Researcher: The target is the McbG protein from Flavobacteriaceae.

Target sequence: MNKPFVADTVFKQEDYRKTALPKADYEACTFVDCQFQAGYLDNQNFVDCTFMDCDMTNANVAHTIFNGVHFQNCKLLGVQFDKAEKGLLQVQFTDCNLTLAVFYGLKLLKTSFPGCNLSHADFTETDLTEANFASCNLDRAIFERTSLKKADFTKAHHFNIDPEKNQVSKAKFAQEGLMGLLKKYDIVVQ

Starting minibinder: MAPTRDEIRAALERLAEEGESSPGAWRELEEAVLDLLRLDEDVRHAVFEHMQPYFGRLVDSDEPLSDEELRAFARRALAALDRVDA

Predicted structure:
Amino acid sequence: MNKPFVADTVFKQEDYRKTALPKADYEACTFVDCQFQAGYLDNQNFVDCTFMDCDMTNANVAHTIFNGVHFQNCKLLGVQFDKAEKGLLQVQFTDCNLTLAVFYGLKLLKTSFPGCNLSHADFTETDLTEANFASCNLDRAIFERTSLKKADFTKAHHFNIDPEKNQVSKAKFAQEGLMGLLKKYDIVVQ
Amino acid sequence: MAPTRDEIRAALERLAEEGESSPGAWRELEEAVLDLLRLDEDVRHAVFEHMQPYFGRLVDSDEPLSDEELRAFARRALAALDRVDA
Repeated sequence: MNKPFVADTVFKQEDYRKTALPKADYEACTFVDCQFQAGYLDNQNFVDCTFMDCDMTNANVAHTIFNGVHFQNCKLLGVQFDKAEKGLLQVQFTDCNLTLAVFYGLKLLKTSFPGCNLSHADFTETDLTEANFASCNLDRAIFERTSLKKADFTKAHHFNIDPEKNQVSKAKFAQEGLMGLLKKYDIVVQ
Repeated sequence: MAPTRDEIRAALERLAEEGESSPGAWRELEEAVLDLLRLDEDVRHAVFEHMQPYFGRLVDSDEPLSDEELRAFARRALAALDRVDA
């Protein structure tokens, strides 16, 4: 039997920490200032949805479809996006806290992360071709076997990217940020 | 210089056995857990699997951990490391 269909609805200041958001196909919905910490967002279908000012720390997103979803000013600490449904995954993040978020093995082509905290985020085996990291904190973010072709790091901070372990062809860096490609050599630049 | 696996394990063992909750001990636990993420891919995966529900508590909480919580988090991190070493 098909899940309920919910469209064009705004959910404001709802608390889903103990009573989970009902399983449904959500299309063009907006969640504003909602609480999902350690909550269950698994097996949901979100199409063209926006999460704004939500706290989703450690939310369970297993098997959830995020297709055309924008997270704005959300706390997404520790969210394992690699457990979401991969086939239709299309997300954008603005001003989010993505500390310790996991993107292992995902295809995130042209994904933008403006203003995000990506400290300790795991991008192992992630395709970030043409991604934009404007104003991101990438302190201790993990880049291993990552495609960063044409990705934009010109306004990114604190990254440590080994060019021998990642695909960096035509990636953009500010001159001041080039030390982020040389950290494994433990050199001094004055 | 990044700490070795043995150094991280030793720190976690001390916290698991003798840890008393304080801002300093909490920071030491946090640093040890985050250092595990940089060892290798298998350790990192195990840490994410075993520790993910606690990351908000560990890195983004203003409330102090009790002695029991500090020691439990240290033991949980050791369990993740032991899983890889088995």

Modeller: All structures and binding outcomes here are predictions, with no experimental measurements behind them.

Researcher: What does D to E at position 60, in the binder's third helix, do?

Modeller: The variant ranks better and becomes the current lead. E60 keeps the aspartate's salt bridge to target K75 and contact with L77, while packing against K75 and adding a hydrogen bond to target N97. The longer side chain probably gives the same charge a more useful reach.

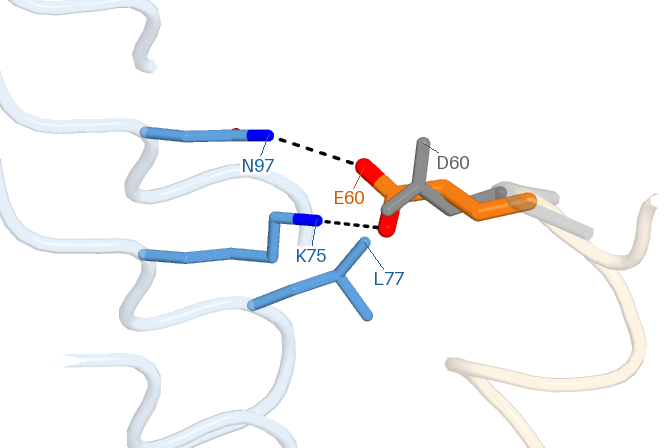
D to E at position 60 beside target K75, L77 and N97, with the old side chain gray, the new one orange and target residues blue. Here and below, any dashes link polar atoms that lie close in one sampled model; only those that persist from model to model count as bonds in the text.

Researcher: And R to Q at position 38, in helix 2?

Modeller: This is predicted to boost binding, so it joins E60 in the current lead. Binder R38 lies against target R140, putting two positive charges together. Neutral glutamine keeps the contact and hydrogen-bonds to that residue's backbone, while binder D35 gains a salt bridge to it. Relief of repulsion is a likely reason.

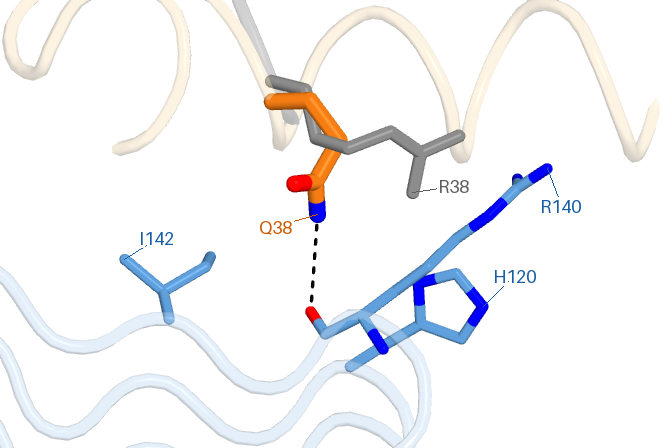
R to Q at position 38, with target H120, R140 and I142.

Researcher: How about F to R at position 48 with E to G at position 60, both in helix 3?

Modeller: Together they are expected to enhance affinity, and both carry forward. R48 gives up phenylalanine's contacts with target Q80 and L100, but still rests against V102 and D122, now forming a salt bridge with the latter. G60 trades glutamate's side-chain contacts for a backbone hydrogen bond to target K75. Nearby contacts shift too: binder Q52 bonds to the backbone of target L100, and binder G56 replaces P53 in bonding to target N58. Neither replacement can be credited alone.

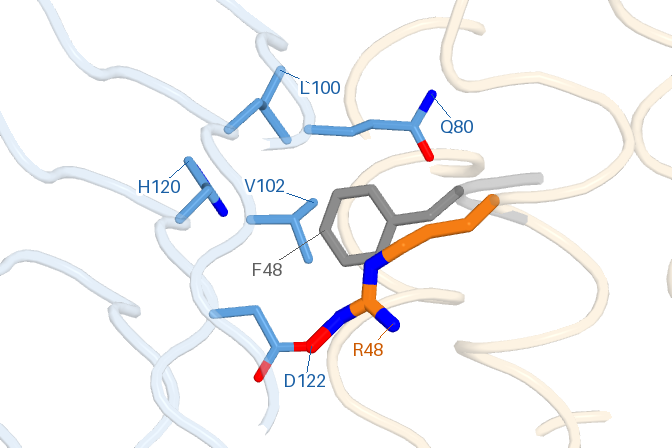
F to R at position 48, with target Q80, L100, V102, H120 and D122.

Researcher: In the same helix, what of Y to I at position 54 plus F to V at position 55?

Modeller: The pair ranks far worse than the current lead. Binder Y54 only grazes target N58, and I54 has no stable contact. V55 still meets target L100, though it probably covers that hydrophobic side chain less fully than a ring does. The two effects cannot be separated here.

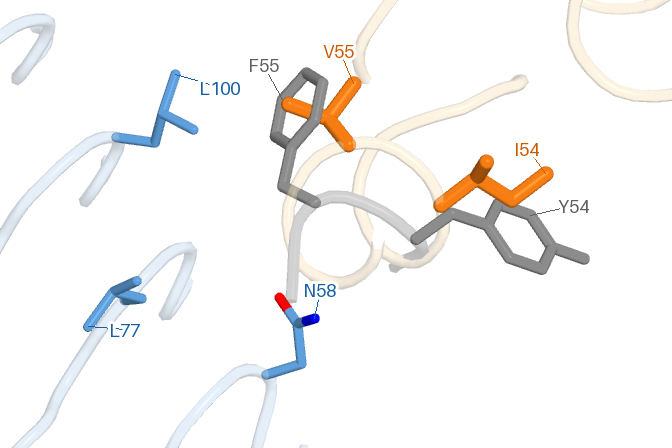
Y to I at position 54 and F to V at position 55, with target N58, L77 and L100.

Researcher: And F to A at position 55 alone?

Modeller: Binding is predicted to diminish sharply. Where F55 sits against target L100, alanine only brushes it, and binder Q52 and G56 each lose a hydrogen bond. This suggests that hydrophobic bulk matters at position 55.

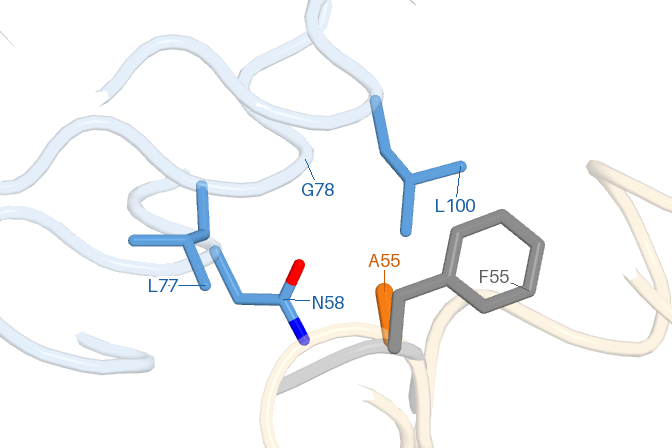
F to A at position 55, with target N58, L77, G78 and L100.

Researcher: What about R to H at position 48 with G to S at position 60?

Modeller: That variant ranks worse. Histidine, shorter and mostly neutral, keeps contact with target V102 but loses the D122 salt bridge. Serine loses the backbone bond to target K75 and only skims L77. Either replacement could be responsible.

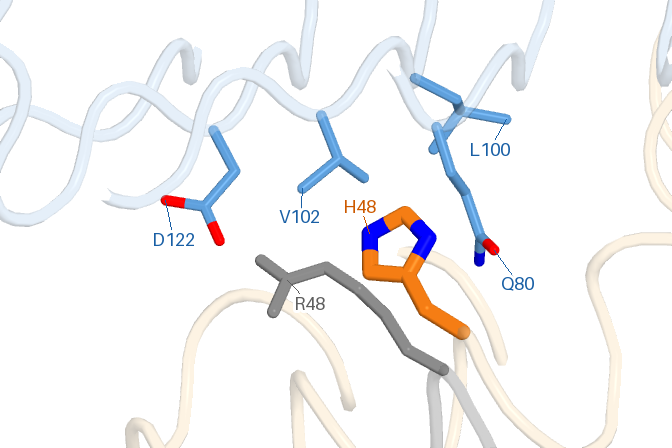
R to H at position 48, with target Q80, L100, V102 and D122.

Researcher: How does Q to V at position 52, in helix 3, fare?

Modeller: It is expected to reduce affinity greatly. Glutamine hydrogen-bonds to the backbone of target G78 and L100 and lies against Q80. Valine retains only the bond from its own backbone to target N58, apparently lacking the reach and polar groups this site favors.

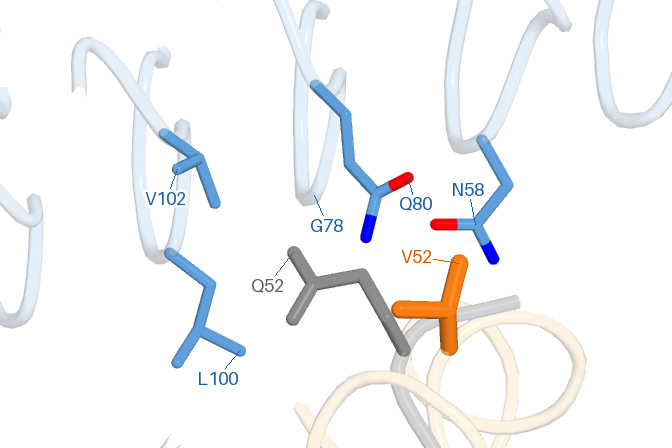
Q to V at position 52, with target N58, G78, Q80, L100 and V102.

Researcher: Over in helix 2, what does L to Q at position 34 do?

Modeller: It ranks far worse. Leucine nestles against target L100 and H120, with a backbone hydrogen bond to R140. Glutamine keeps only the H120 contact, and its polar amide is probably a poor partner for L100.

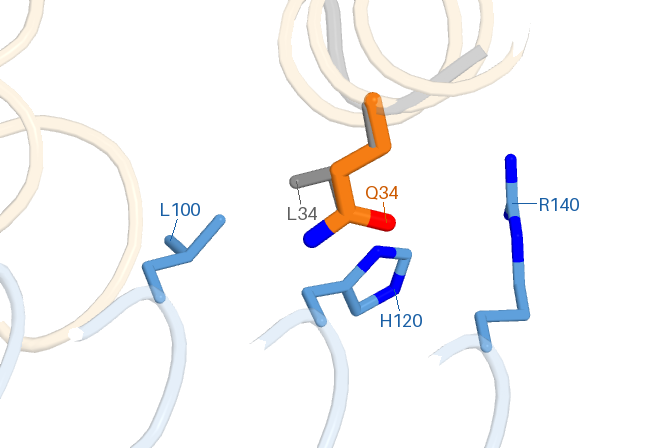
L to Q at position 34, with target L100, H120 and R140.

Researcher: And L to A at position 34?

Modeller: This too is predicted to diminish binding greatly. Alanine loses target L100 and scarcely reaches H120 or R140. Taken with the glutamine variant, it suggests the position needs both size and hydrophobicity.

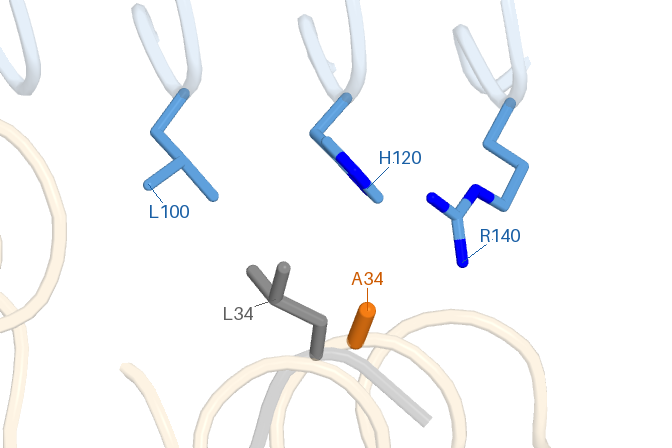
L to A at position 34, with target L100, H120 and R140.

Researcher: What follows from R to D at position 44, in helix 3?

Modeller: The variant ranks far worse. Arginine forms salt bridges with target D122 and E144 and leans on I142. With aspartate, the binder cannot be placed reliably, so its contacts are unknown. Repulsion from those two acidic residues is a plausible cause.

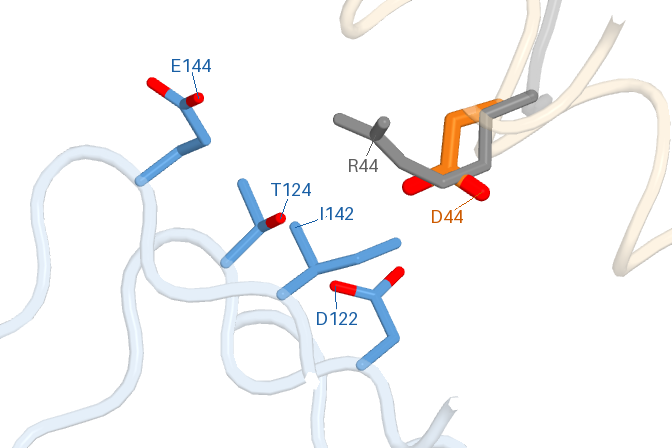
R to D at position 44, with target D122, T124, I142 and E144.

Researcher: How about D to Q at position 35, in helix 2?

Modeller: Predicted binding is about unchanged, and the current lead stays. Glutamine has no lasting target contact, so the salt bridge to target R140 disappears, as does binder L34's backbone bond to it. Both seem dispensable, which points toward side-chain packing as L34's main contribution.

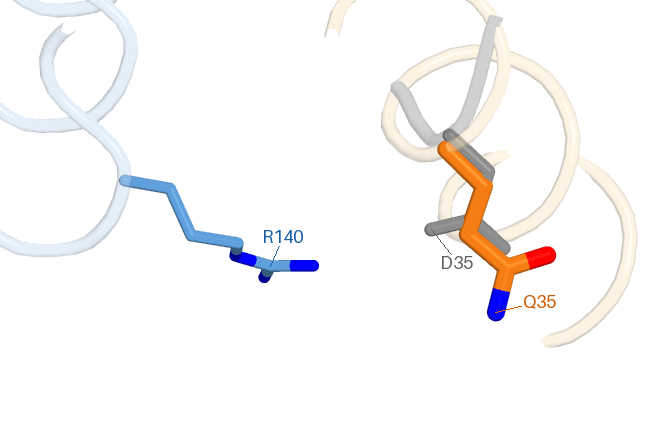
D to Q at position 35, with target R140.

Researcher: And G to M at position 56, in helix 3?

Modeller: A large reduction in affinity is expected. Methionine presses against target N58, while the backbone bonds to that residue from binder positions 52 and 56 vanish. Having no side chain may let glycine bring the helix close.

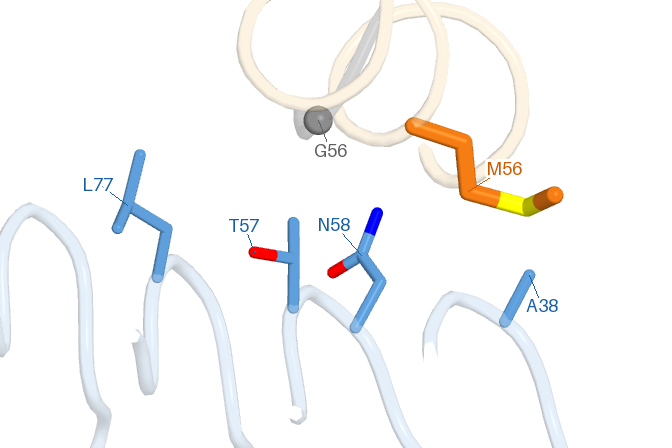
G to M at position 56, with target A38, T57, N58 and L77.

Researcher: What happens with G to W at position 60?

Modeller: It ranks far worse. Tryptophan touches target T57, N58, L77 and L100, but the backbone bond to target K75 is lost, along with binder G56's bond to target N58. The large ring may disturb how the helix sits, outweighing the added packing.

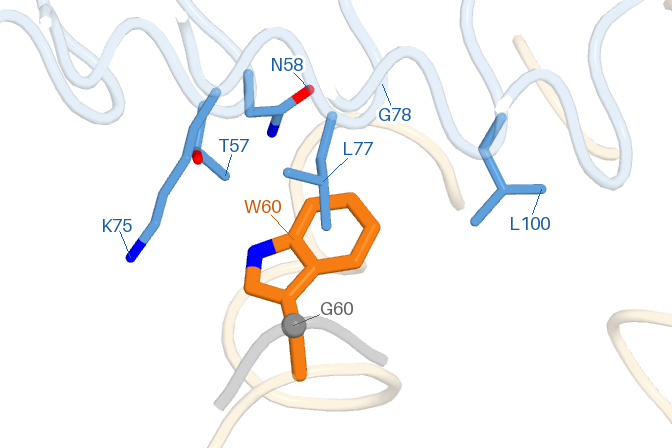
G to W at position 60, with target T57, N58, K75, L77, G78 and L100.

Researcher: Next door, what about V to F at position 59?

Modeller: It ranks about level with the current lead, which keeps valine. The ring extends valine's contact with target L100 to L77, while binder Q52 and G56 each lose a hydrogen bond and P53 gains one. These changes may cancel, so those two lost bonds need not explain the declines in other variants.

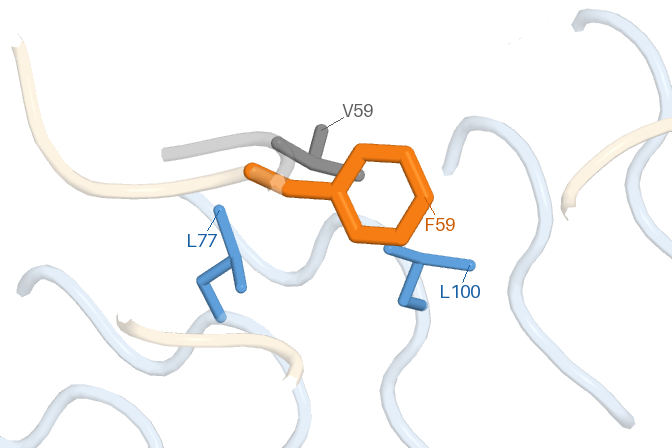
V to F at position 59, with target L77 and L100.

Researcher: How does L to F at position 37, in helix 2, compare?

Modeller: The replacement is predicted to diminish binding. Leucine hardly reaches target L100 and I142, whereas phenylalanine settles against L100. Other contacts rearrange, and binder R48 loses its salt bridge to target D122, which may cost more than the ring adds.

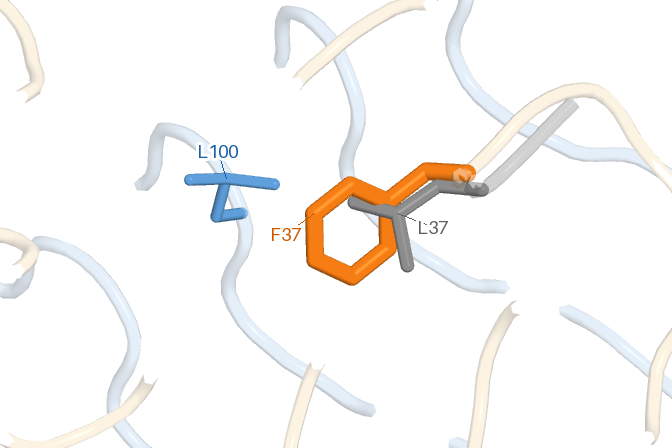
L to F at position 37, with target L100.

Researcher: And R to P at position 48?

Modeller: It ranks far worse. No reliable bound arrangement emerges to compare with arginine's contacts at target V102 and D122. Proline cannot form the salt bridge and probably distorts helix 3, since it lacks a backbone NH.

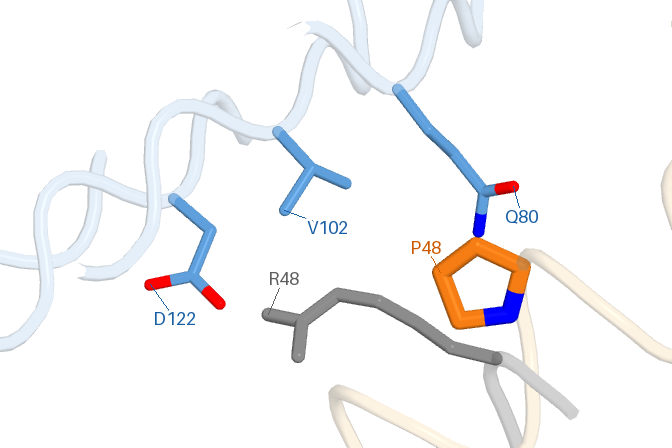
R to P at position 48, with target Q80, V102 and D122.

Researcher: What does Q to Y at position 52 do?

Modeller: It is expected to reduce affinity. Tyrosine keeps contact with target Q80 but hydrogen-bonds to the backbone of target N58 and A59 instead of G78 and L100. These substitute bonds may explain why the setback is smaller than with valine.

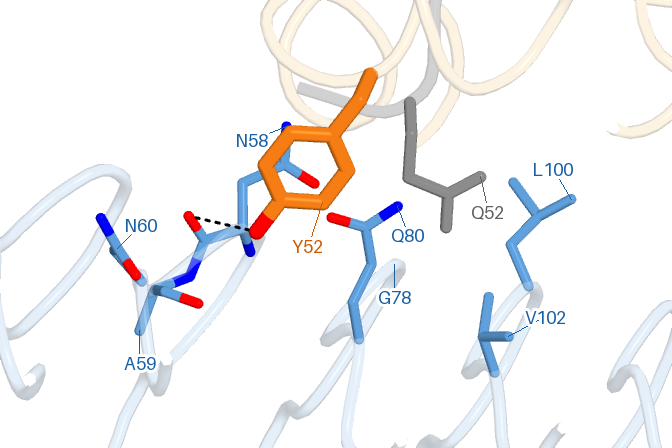
Q to Y at position 52, with target N58, A59, G78, Q80 and L100.

Researcher: Which design is best overall?

Modeller: The one with R to Q at position 38, F to R at position 48 and D to G at position 60, relative to the start. It ranks far better than the starting design, and its interface is confidently predicted.

Final sequence: MAPTRDEIRAALERLAEEGESSPGAWRELEEAVLDLLQLDEDVRHAVREHMQPYFGRLVGSDEPLSDEELRAFARRALAALDRVDA

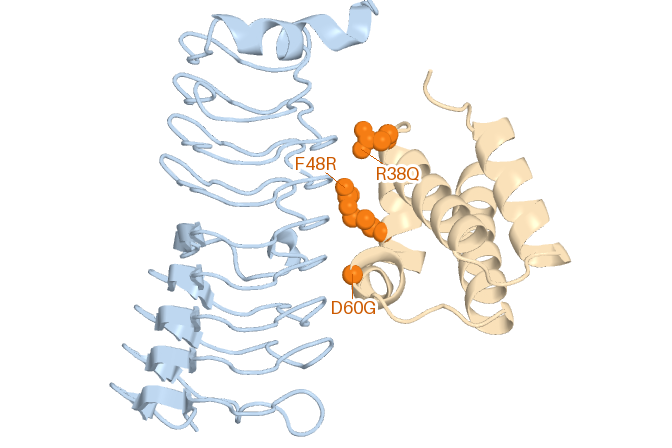
The final complex, with the target pale blue, the binder pale orange and side chains that differ from the start as orange spheres.

Researcher: So what does this target want from a binder?

Modeller: The predictions favor positive charge facing target D122 and E144, supplied by binder R44 and probably R48, whose gain comes only in combination with G60. Beside target R140, they prefer neutral glutamine to arginine at binder position 38. Around target L100, they favor substantial hydrophobic side chains, binder L34 and F55, with Q52 offering a long polar side chain to the target's backbone. Glycine suits binder positions 56 and 60, while 35 and 59 each tolerate the replacement tried.

They disfavor shrinking binder positions 34, 52 or 55, making 34 polar, reversing the charge at 44, and putting proline at 48. Extra bulk at 37, 52 or 56, or tryptophan at 60, is also predicted to weaken binding, even where it creates new contacts.